# Redesigning a minibinder for a bacterial Roadblock/LC7 domain protein

Target, a bacterial Roadblock/LC7 domain protein: MSLTSELEELKGFKDFLILDEQGKVLLRQAKGAGFSQGVLSGYLASVYSIADRTTMPFTSNITEISFDGEGGSVLVMKGKDKYFMLLLEGTPSMGIARLKLRTLVDNYEQ

Starting binder: MFLFSKDMPIYSMYFTSDDGQKFDAEVKRRYYDEDTNELVLELRVTFNGKTRPAVAYIDLDTGRVRVVI

The two are predicted to dock like this:
């Protein structure tokens, strides 16, 4: 059973990446053709910049981000020293997606 | 679809801190600045029932972001 198989079963699953703190892609599972790794790494950095800057000084450590937009959603979770990025198309079940991603993150870093 | 495209609207963002605090960021207005090649997001950030504005400027050439509170 692959590491990402439960994520790949999510409604709307499009792309999943594990990145290190420098934005280097350590693992990727995409459904079909996807965006370049450099583009996705840059978007992760942008997403965290927005989160960090808008939540200062109330917190110094954002560990979960979700973005909802036309045609899909992005879910990001921060582990100890890695980022886990999930892209979903259409109208996904975000509660289920969040649960499955959290489980993957916790297991990956055990 | 992709998150920071001049053609793809983003409606809302949600942030959770390591101690469980939750922030809700609604995109009030989004526009593309052709002169600077930036996507601009005008946000309303809510935390503990209080709201403050923020503006994120996303440079589509570099991916760099600056935020004005």
């Amino acid at each position: 059973m692959s590491l990402t198989s439960e994520l790949e079963e999510l409604k709307g699953f499009k792309d999943f990446l594990i990145l290190d703190e420098q934005g280097k892609v350590l693992l990727r599972q995409a459904k079909g053709a996807g965006f370049s790794q450099g583009v996705l790494s840059g978007y992760l950095a942008s997403v965290y910049s927005i989160a960090d800057r808008t939540t200062m000084p109330f917190t110094s450590n954002i560990t979960e981000i979700s973005f909802d937009g036309e045609g899909g959603s992005v879910l990001v979770m921060k582990g100890k020293d890695k980022y886990f990025m999930l892209l979903l198309e259409g109208t996904p079940s975000m509660g289920i997606a969040r649960l499955k991603l959290r489980t993957l993150v916790d297991n990956y870093e055990q | 679809m992709f998150l920071f495209s001049k053609d793809m609207p983003i409606y809302s963002m949600y942030f959770t801190s390591d101690d469980g605090q939750k922030f809700d960021a609604e995109v009030k207005r989004r526009y593309y600045d052709e002169d600077t090649n930036e996507l601009v997001l005008e946000l309303r950030v809510t935390f503990n029932g209080k709201t403050r504005p923020a503006v994120a400027y996303i440079d589509l050439d570099t991916g760099r972001v600056r935020v004005v509170i």

All structures here are computed, and each effect on binding is a prediction drawn from them rather than a measurement.

## The paired strands

The first mutant, Y14R/T16V/I69H, is predicted to associate with the target more readily than the starting design. In the binder's first strand, R14 and V16 keep their backbone pairing with target S66, T63 and E64. V16 adds packing on E64, while R14 brings a like charge near target R98. At the C terminus, isoleucine only grazed the target, whereas H69 hydrogen-bonds to the backbone of target R53 and rests on T54 and P57. This anchor may offset the repulsion and the hydrogen bonds lost by binder R52, though no replacement is tested alone. All three are kept, making this mutant the incumbent, the best design so far.

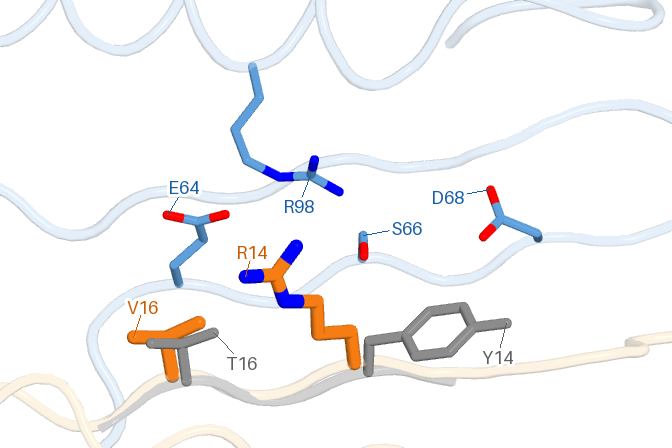
T16V and Y14R near target E64, S66, D68 and R98, with old side chains gray, new ones orange and target residues blue. Each close-up shows one of several predicted models, with close polar atoms joined by dashes; the text counts only contacts that most of the models share.

## The helix face and the N-terminal loop

Carrying F2L/S12T/F15M/V65A, the binder is impaired in predicted binding relative to the incumbent. Binder F15 fills a largely hydrophobic pocket between a target helix (A51, T54, T55) and I62, I65 and F67. Methionine misses the last two, suggesting that a flexible chain replaces the ring poorly. Binder L2 moves from target G72, S73 and V74 to F35, A65 trades packing on target S49 for a backbone hydrogen bond, and T12 preserves serine's bonds to target D68.

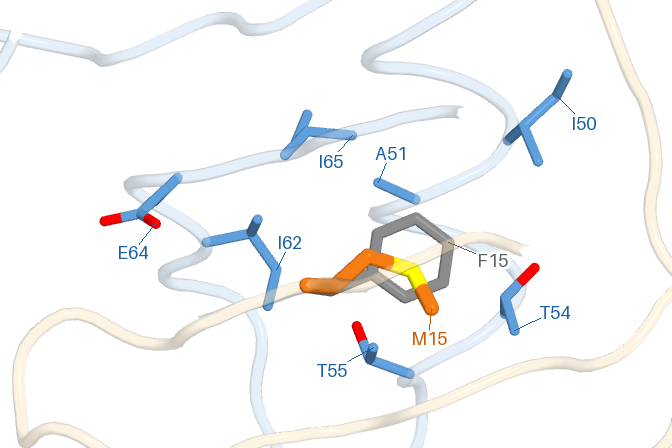
F15M beside target A51, T54, T55, I62 and I65.

Mutant I10T/F15M/D18A/F47V behaves in the model as a severely compromised binder. Binder M15 again falls short of target F67, and the polar T10 only skims that ring, on which isoleucine packed. In the loop after the strand, A18 loses aspartate's side-chain hydrogen bond to target N61. Binder V47 still meets target F58. Several small losses probably add up.

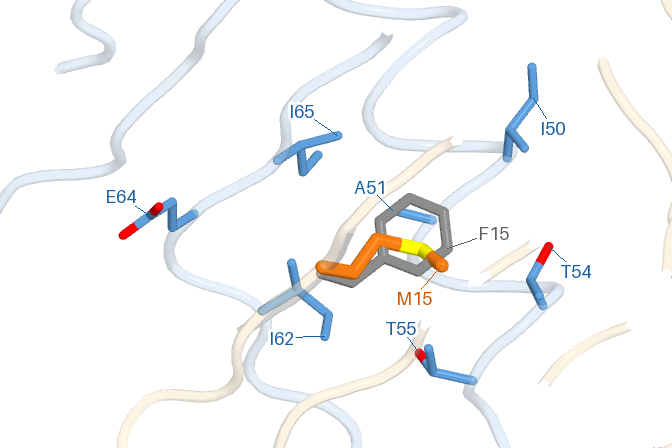
F15M among target I50, A51, T54, T55, I62 and I65.

The S12N/F15L mutant is expected to associate less readily than the incumbent. Binder N12 keeps the backbone pairing with target D68 but lacks serine's side-chain bond. L15 is hydrophobic yet smaller than phenylalanine, and it loses target T55 and F67. Either loss could be responsible.

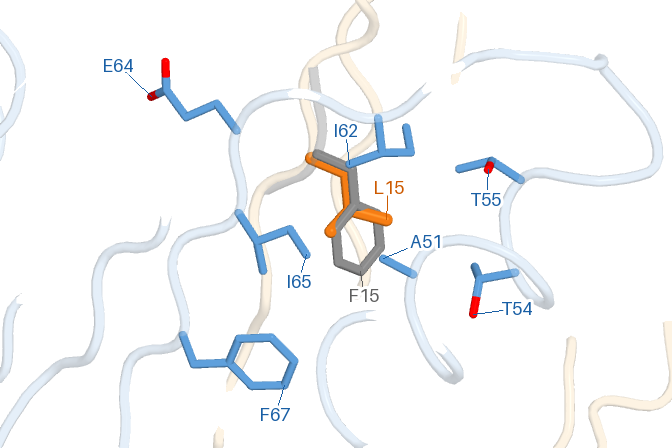
F15L with target A51, T54, T55, I62, I65 and F67.

With M1G/L3I/R66S/V67P, predicted binding is weaker than the incumbent's. Binder M1 packed on target F35 and made a backbone hydrogen bond to Y43; glycine merely brushes Y43. Binder I3 retains target F67 and V74, position 66 has no lasting contact either way, and P67 still touches target R53. The lost methionine may matter, as may placing proline, which lacks an amide hydrogen, in the binder's last strand.

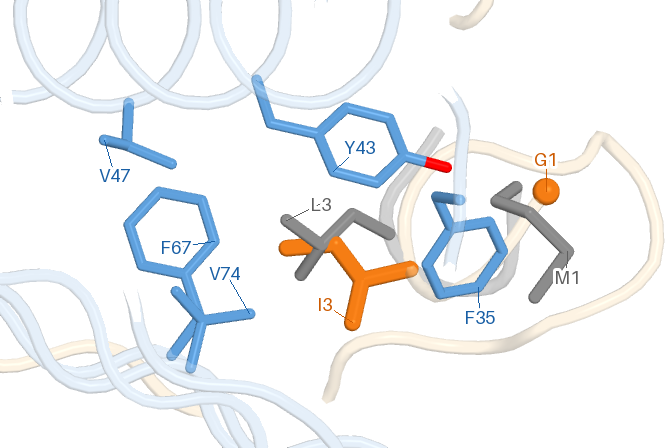
L3I and M1G near target F35, Y43, V47, F67 and V74.

## The first strand and the loop that follows

Mutant M13K/D18E is modelled as a far poorer binder than the incumbent, and no reliable bound arrangement emerges. Binder M13 lay against target I50 and F67, where a lysine would be expected to pay heavily for burying its charge. Glutamate lengthens the side chain that bonded to target N61, but without a trustworthy structure its effect cannot be read.

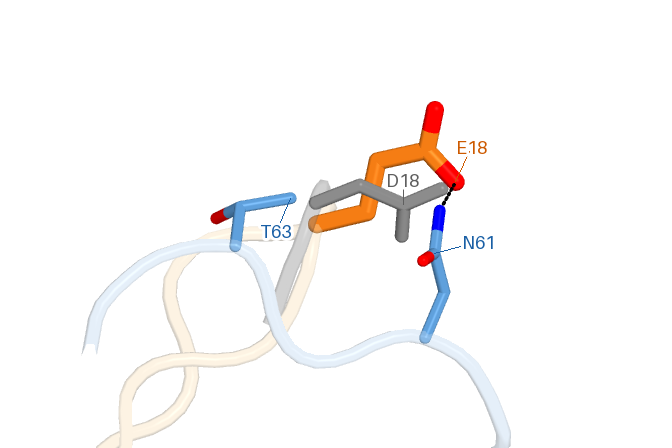
D18E near target N61 and T63.

The F15I/V67Q mutant is predicted to associate much less readily than the incumbent. Isoleucine branches close to the backbone and reaches less far than phenylalanine, and binder I15 loses target T54, I65 and F67. Binder Q67 largely gives up valine's packing on target R53. Both replacements remove nonpolar contact, a plausible cause.

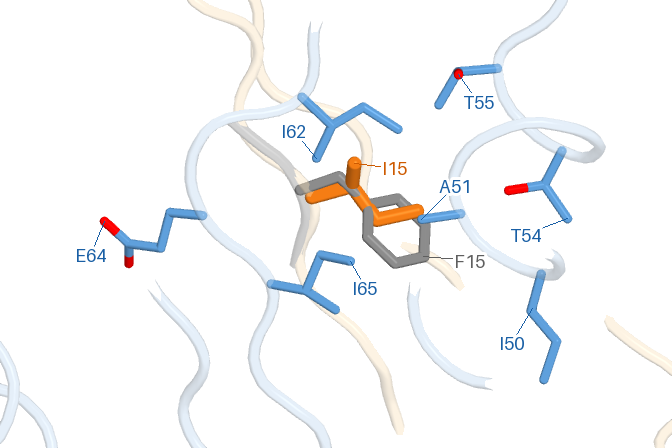
F15I beside target A51, T54, T55, I62 and I65.

Carrying Y11D/F15I/V16I/V67Y, the binder is greatly impaired in computed binding. Binder I15 again misses target I65 and F67. D11 hydrogen-bonds to the backbone of target E70 but puts a negative charge by the acidic D68 and E70, and binder P9 loses its hold on E70. Binder I16 maintains the strand pairing and Y67 adds target T54, evidently without compensating.

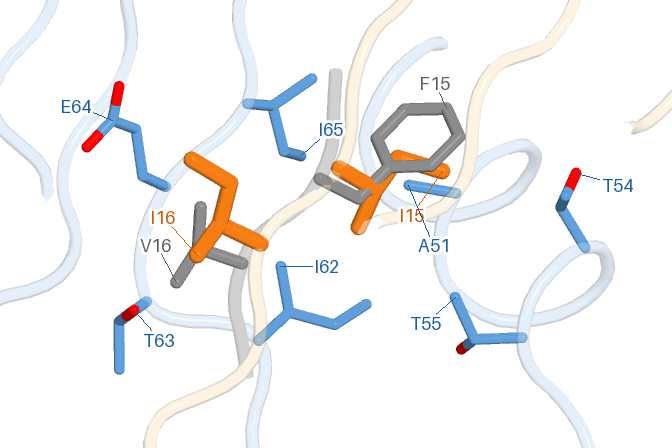
F15I and V16I near target A51, T54, T55 and I62 through I65.

Mutant S5N/M13G/S17N/D18E behaves as an improved binder in the prediction. Binder N17 turns serine's simple contact with target T59 into a hydrogen bond and adds a backbone bond to T63, a plausible source of the gain. E18 preserves aspartate's interactions with target N61, and N5 makes no persistent contact. G13 surrenders methionine's packing on target I50 and F67, which therefore seems dispensable. Because E18 is accommodated here, the earlier M13K/D18E result points toward the lysine. All four replacements pass into the new incumbent.

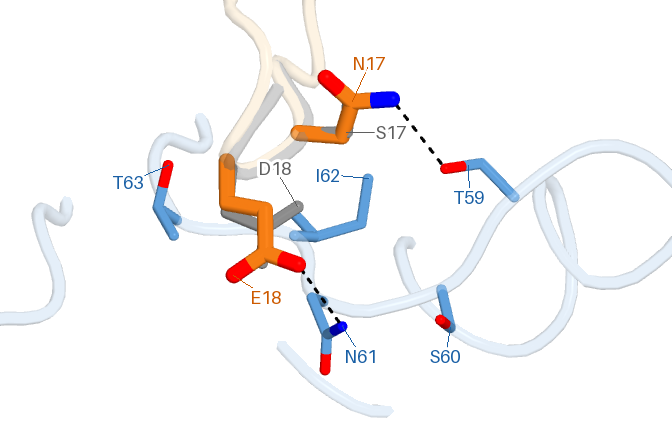
S17N and D18E along target T59, S60, N61, I62 and T63.

The Y11T/F15P/E18P mutant is expected to associate far less readily than this incumbent. The binder docks differently: its positions 11 and 15 lose all stable contact, and P18 leaves target N61 to graze target G23. Proline cannot donate a backbone hydrogen bond and fits strands badly, so two of them probably disrupt the pairing that positions the binder.

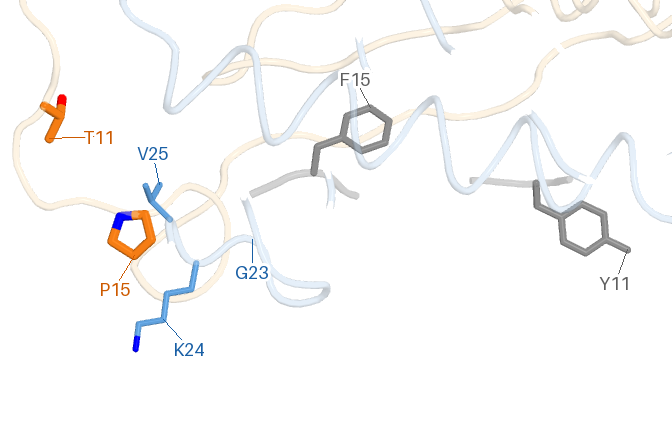
F15P and Y11T, with the old binder overlaid on the new pose, and target G23, K24 and V25.

## The pocket and its rim

With F15W/F23V/V45I, predicted binding is essentially unchanged. Binder W15 keeps target A51, I62, I65 and F67, exchanges T55 for I50 and hydrogen-bonds to T54, so the pocket appears to accept a larger aromatic. On neighboring binder strands, V23 loses target F58 and T59, while I45 picks up F58. Gains and losses may cancel, and the incumbent stays.

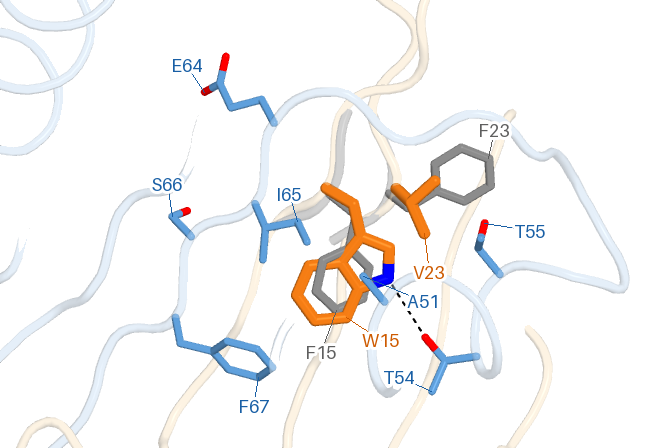
F15W and F23V near target A51, T54, T55, I65 and F67.

Mutant F15L/E18A is modelled as a compromised binder next to the incumbent. This time binder L15 reaches target F67 but misses T54 and I62, so leucine again covers only part of the pocket. A18 retains the backbone bond to target N61 and forfeits the side-chain one. The two effects cannot be separated.

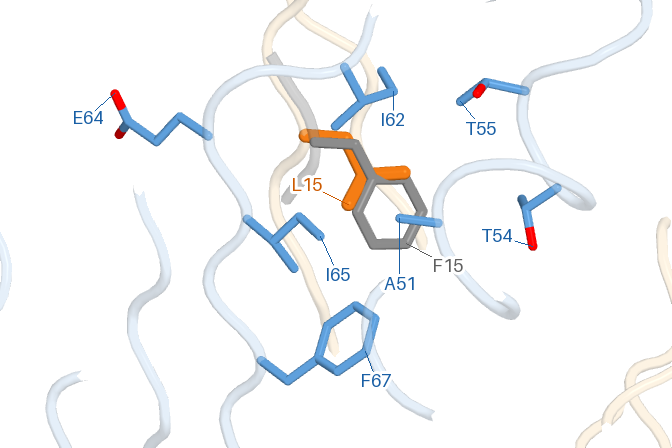
F15L among target A51, T54, T55, I62, I65 and F67.

## Around target F67 and the helix

The I10V/Y11R mutant is predicted to associate more readily than the incumbent. Binder I10 only skims target F67 in the incumbent, whereas V10 packs against it. R11 keeps the backbone pairing with target D68 and the contact with G69, though it loses tyrosine's packing on E70. Its positive charge may suit this acidic stretch, but no salt bridge is seen. Both replacements are carried forward in the new incumbent.

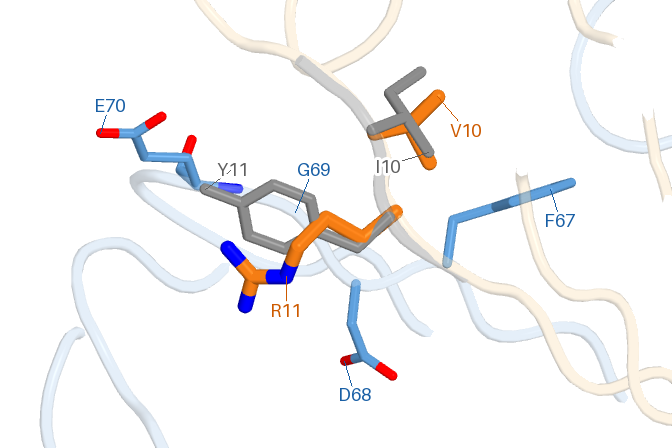
Y11R and I10V along target F67, D68, G69 and E70.

Carrying R14L/I58N, the binder is sharply impaired in predicted binding. Binder L14 still pairs with target S66 and removes the like charge near R98, which ought to help. The polar N58, in the binder's fourth strand, abandons isoleucine's packing on target I50. Binder F4 also loses I50, and binder G63 its bond to target S46. A loosened grip on this helix is the likelier explanation, although neither replacement is isolated.

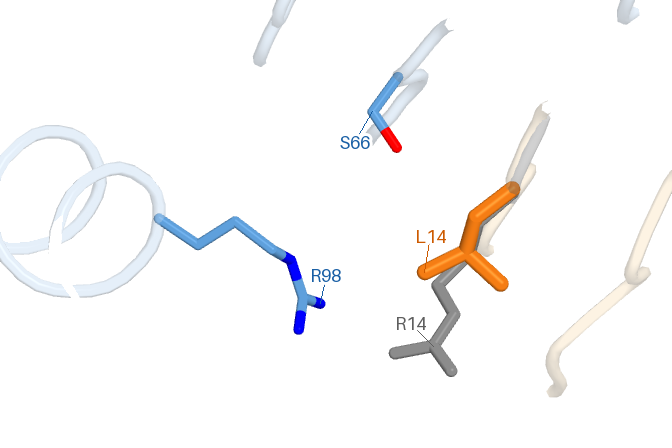
R14L with target S66 and R98.

Mutant M1K/V67I behaves in the model as a much weaker binder than the incumbent. Binder K1 loses methionine's packing on target Y43, and binder F2 slips off target S73. I67 meets target R53 just as valine did. Such modest contact changes do not explain the size of the drop.

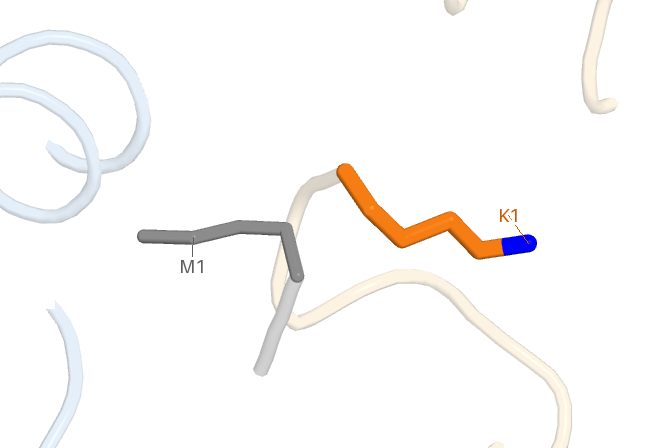
M1K, with the old binder overlaid on the new pose and no target residue close enough to draw.

The F4L/P9K/R11K/F23V mutant is expected to associate less readily than the incumbent. Binder F4 spanned target Y43, I50 and F67, but leucine reaches only Y43. Binder V23 again loses target F58 and T59. K9 and K11 preserve the backbone bonds to target E70 and D68. Since V23 was tolerated alongside W15 and I45, the smaller residue at position 4 is a reasonable suspect.

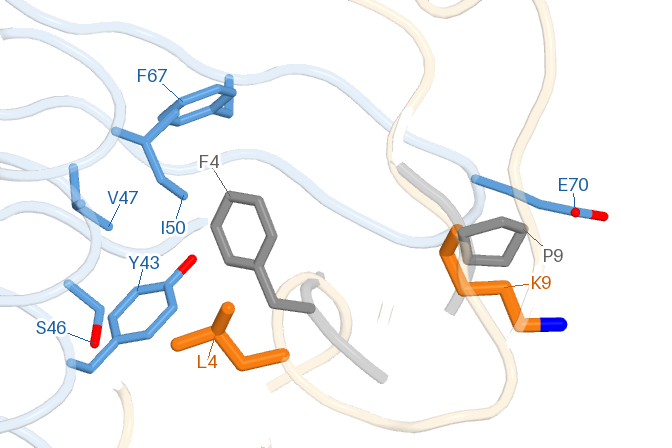
F4L and P9K near target Y43, S46, V47, I50, F67 and E70.

## What this target wants

The best design combines Y14R, T16V, I69H, S5N, M13G, S17N, D18E, I10V and Y11R. Its modelled interface is confident, and it is predicted to bind far better than the start.

Final binder: MFLFNKDMPVRSGRFVNEDGQKFDAEVKRRYYDEDTNELVLELRVTFNGKTRPAVAYIDLDTGRVRVVH

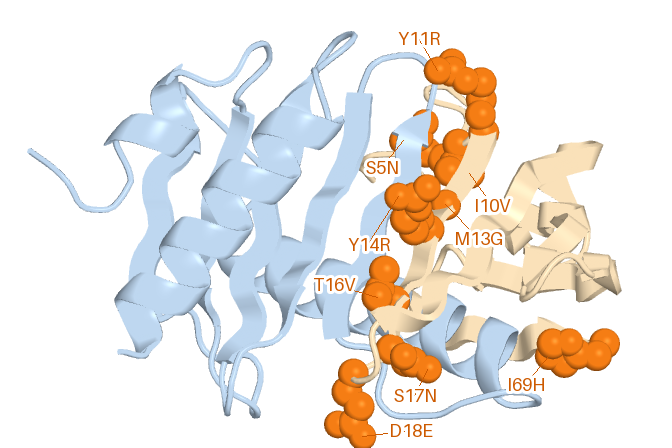
The final complex, with the target pale blue, the binder pale orange and side chains that differ from the start as orange spheres.

The predictions favor a binder whose residues 9 to 18 pair through their backbone with the target's N61 to E70 segment. Beside that strand, they favor a large aromatic at binder position 15: phenylalanine, or tryptophan in the one combination tried. Hydrophobic binder residues M1, F2, L3, F4, V10 and I58 cover the surface around target Y43, I50, F67 and V74, while binder F23 and F47 meet target F58 and binder V67 meets R53.

Polar groups appear most useful at the margins, with binder N17 bonding to target T59, an acidic residue at 18 to target N61, and binder H69 to the backbone of target R53. Arginine is compatible with binder position 11, near the target's acidic residues.

The predictions disfavor nonaromatic residues at binder position 15, lysine at 13, proline in the pairing segment at 15 and 18, and trading the hydrophobic side chains at 1, 4 and 58 for smaller or polar ones. Every mutant combines several replacements, so these preferences remain inferences.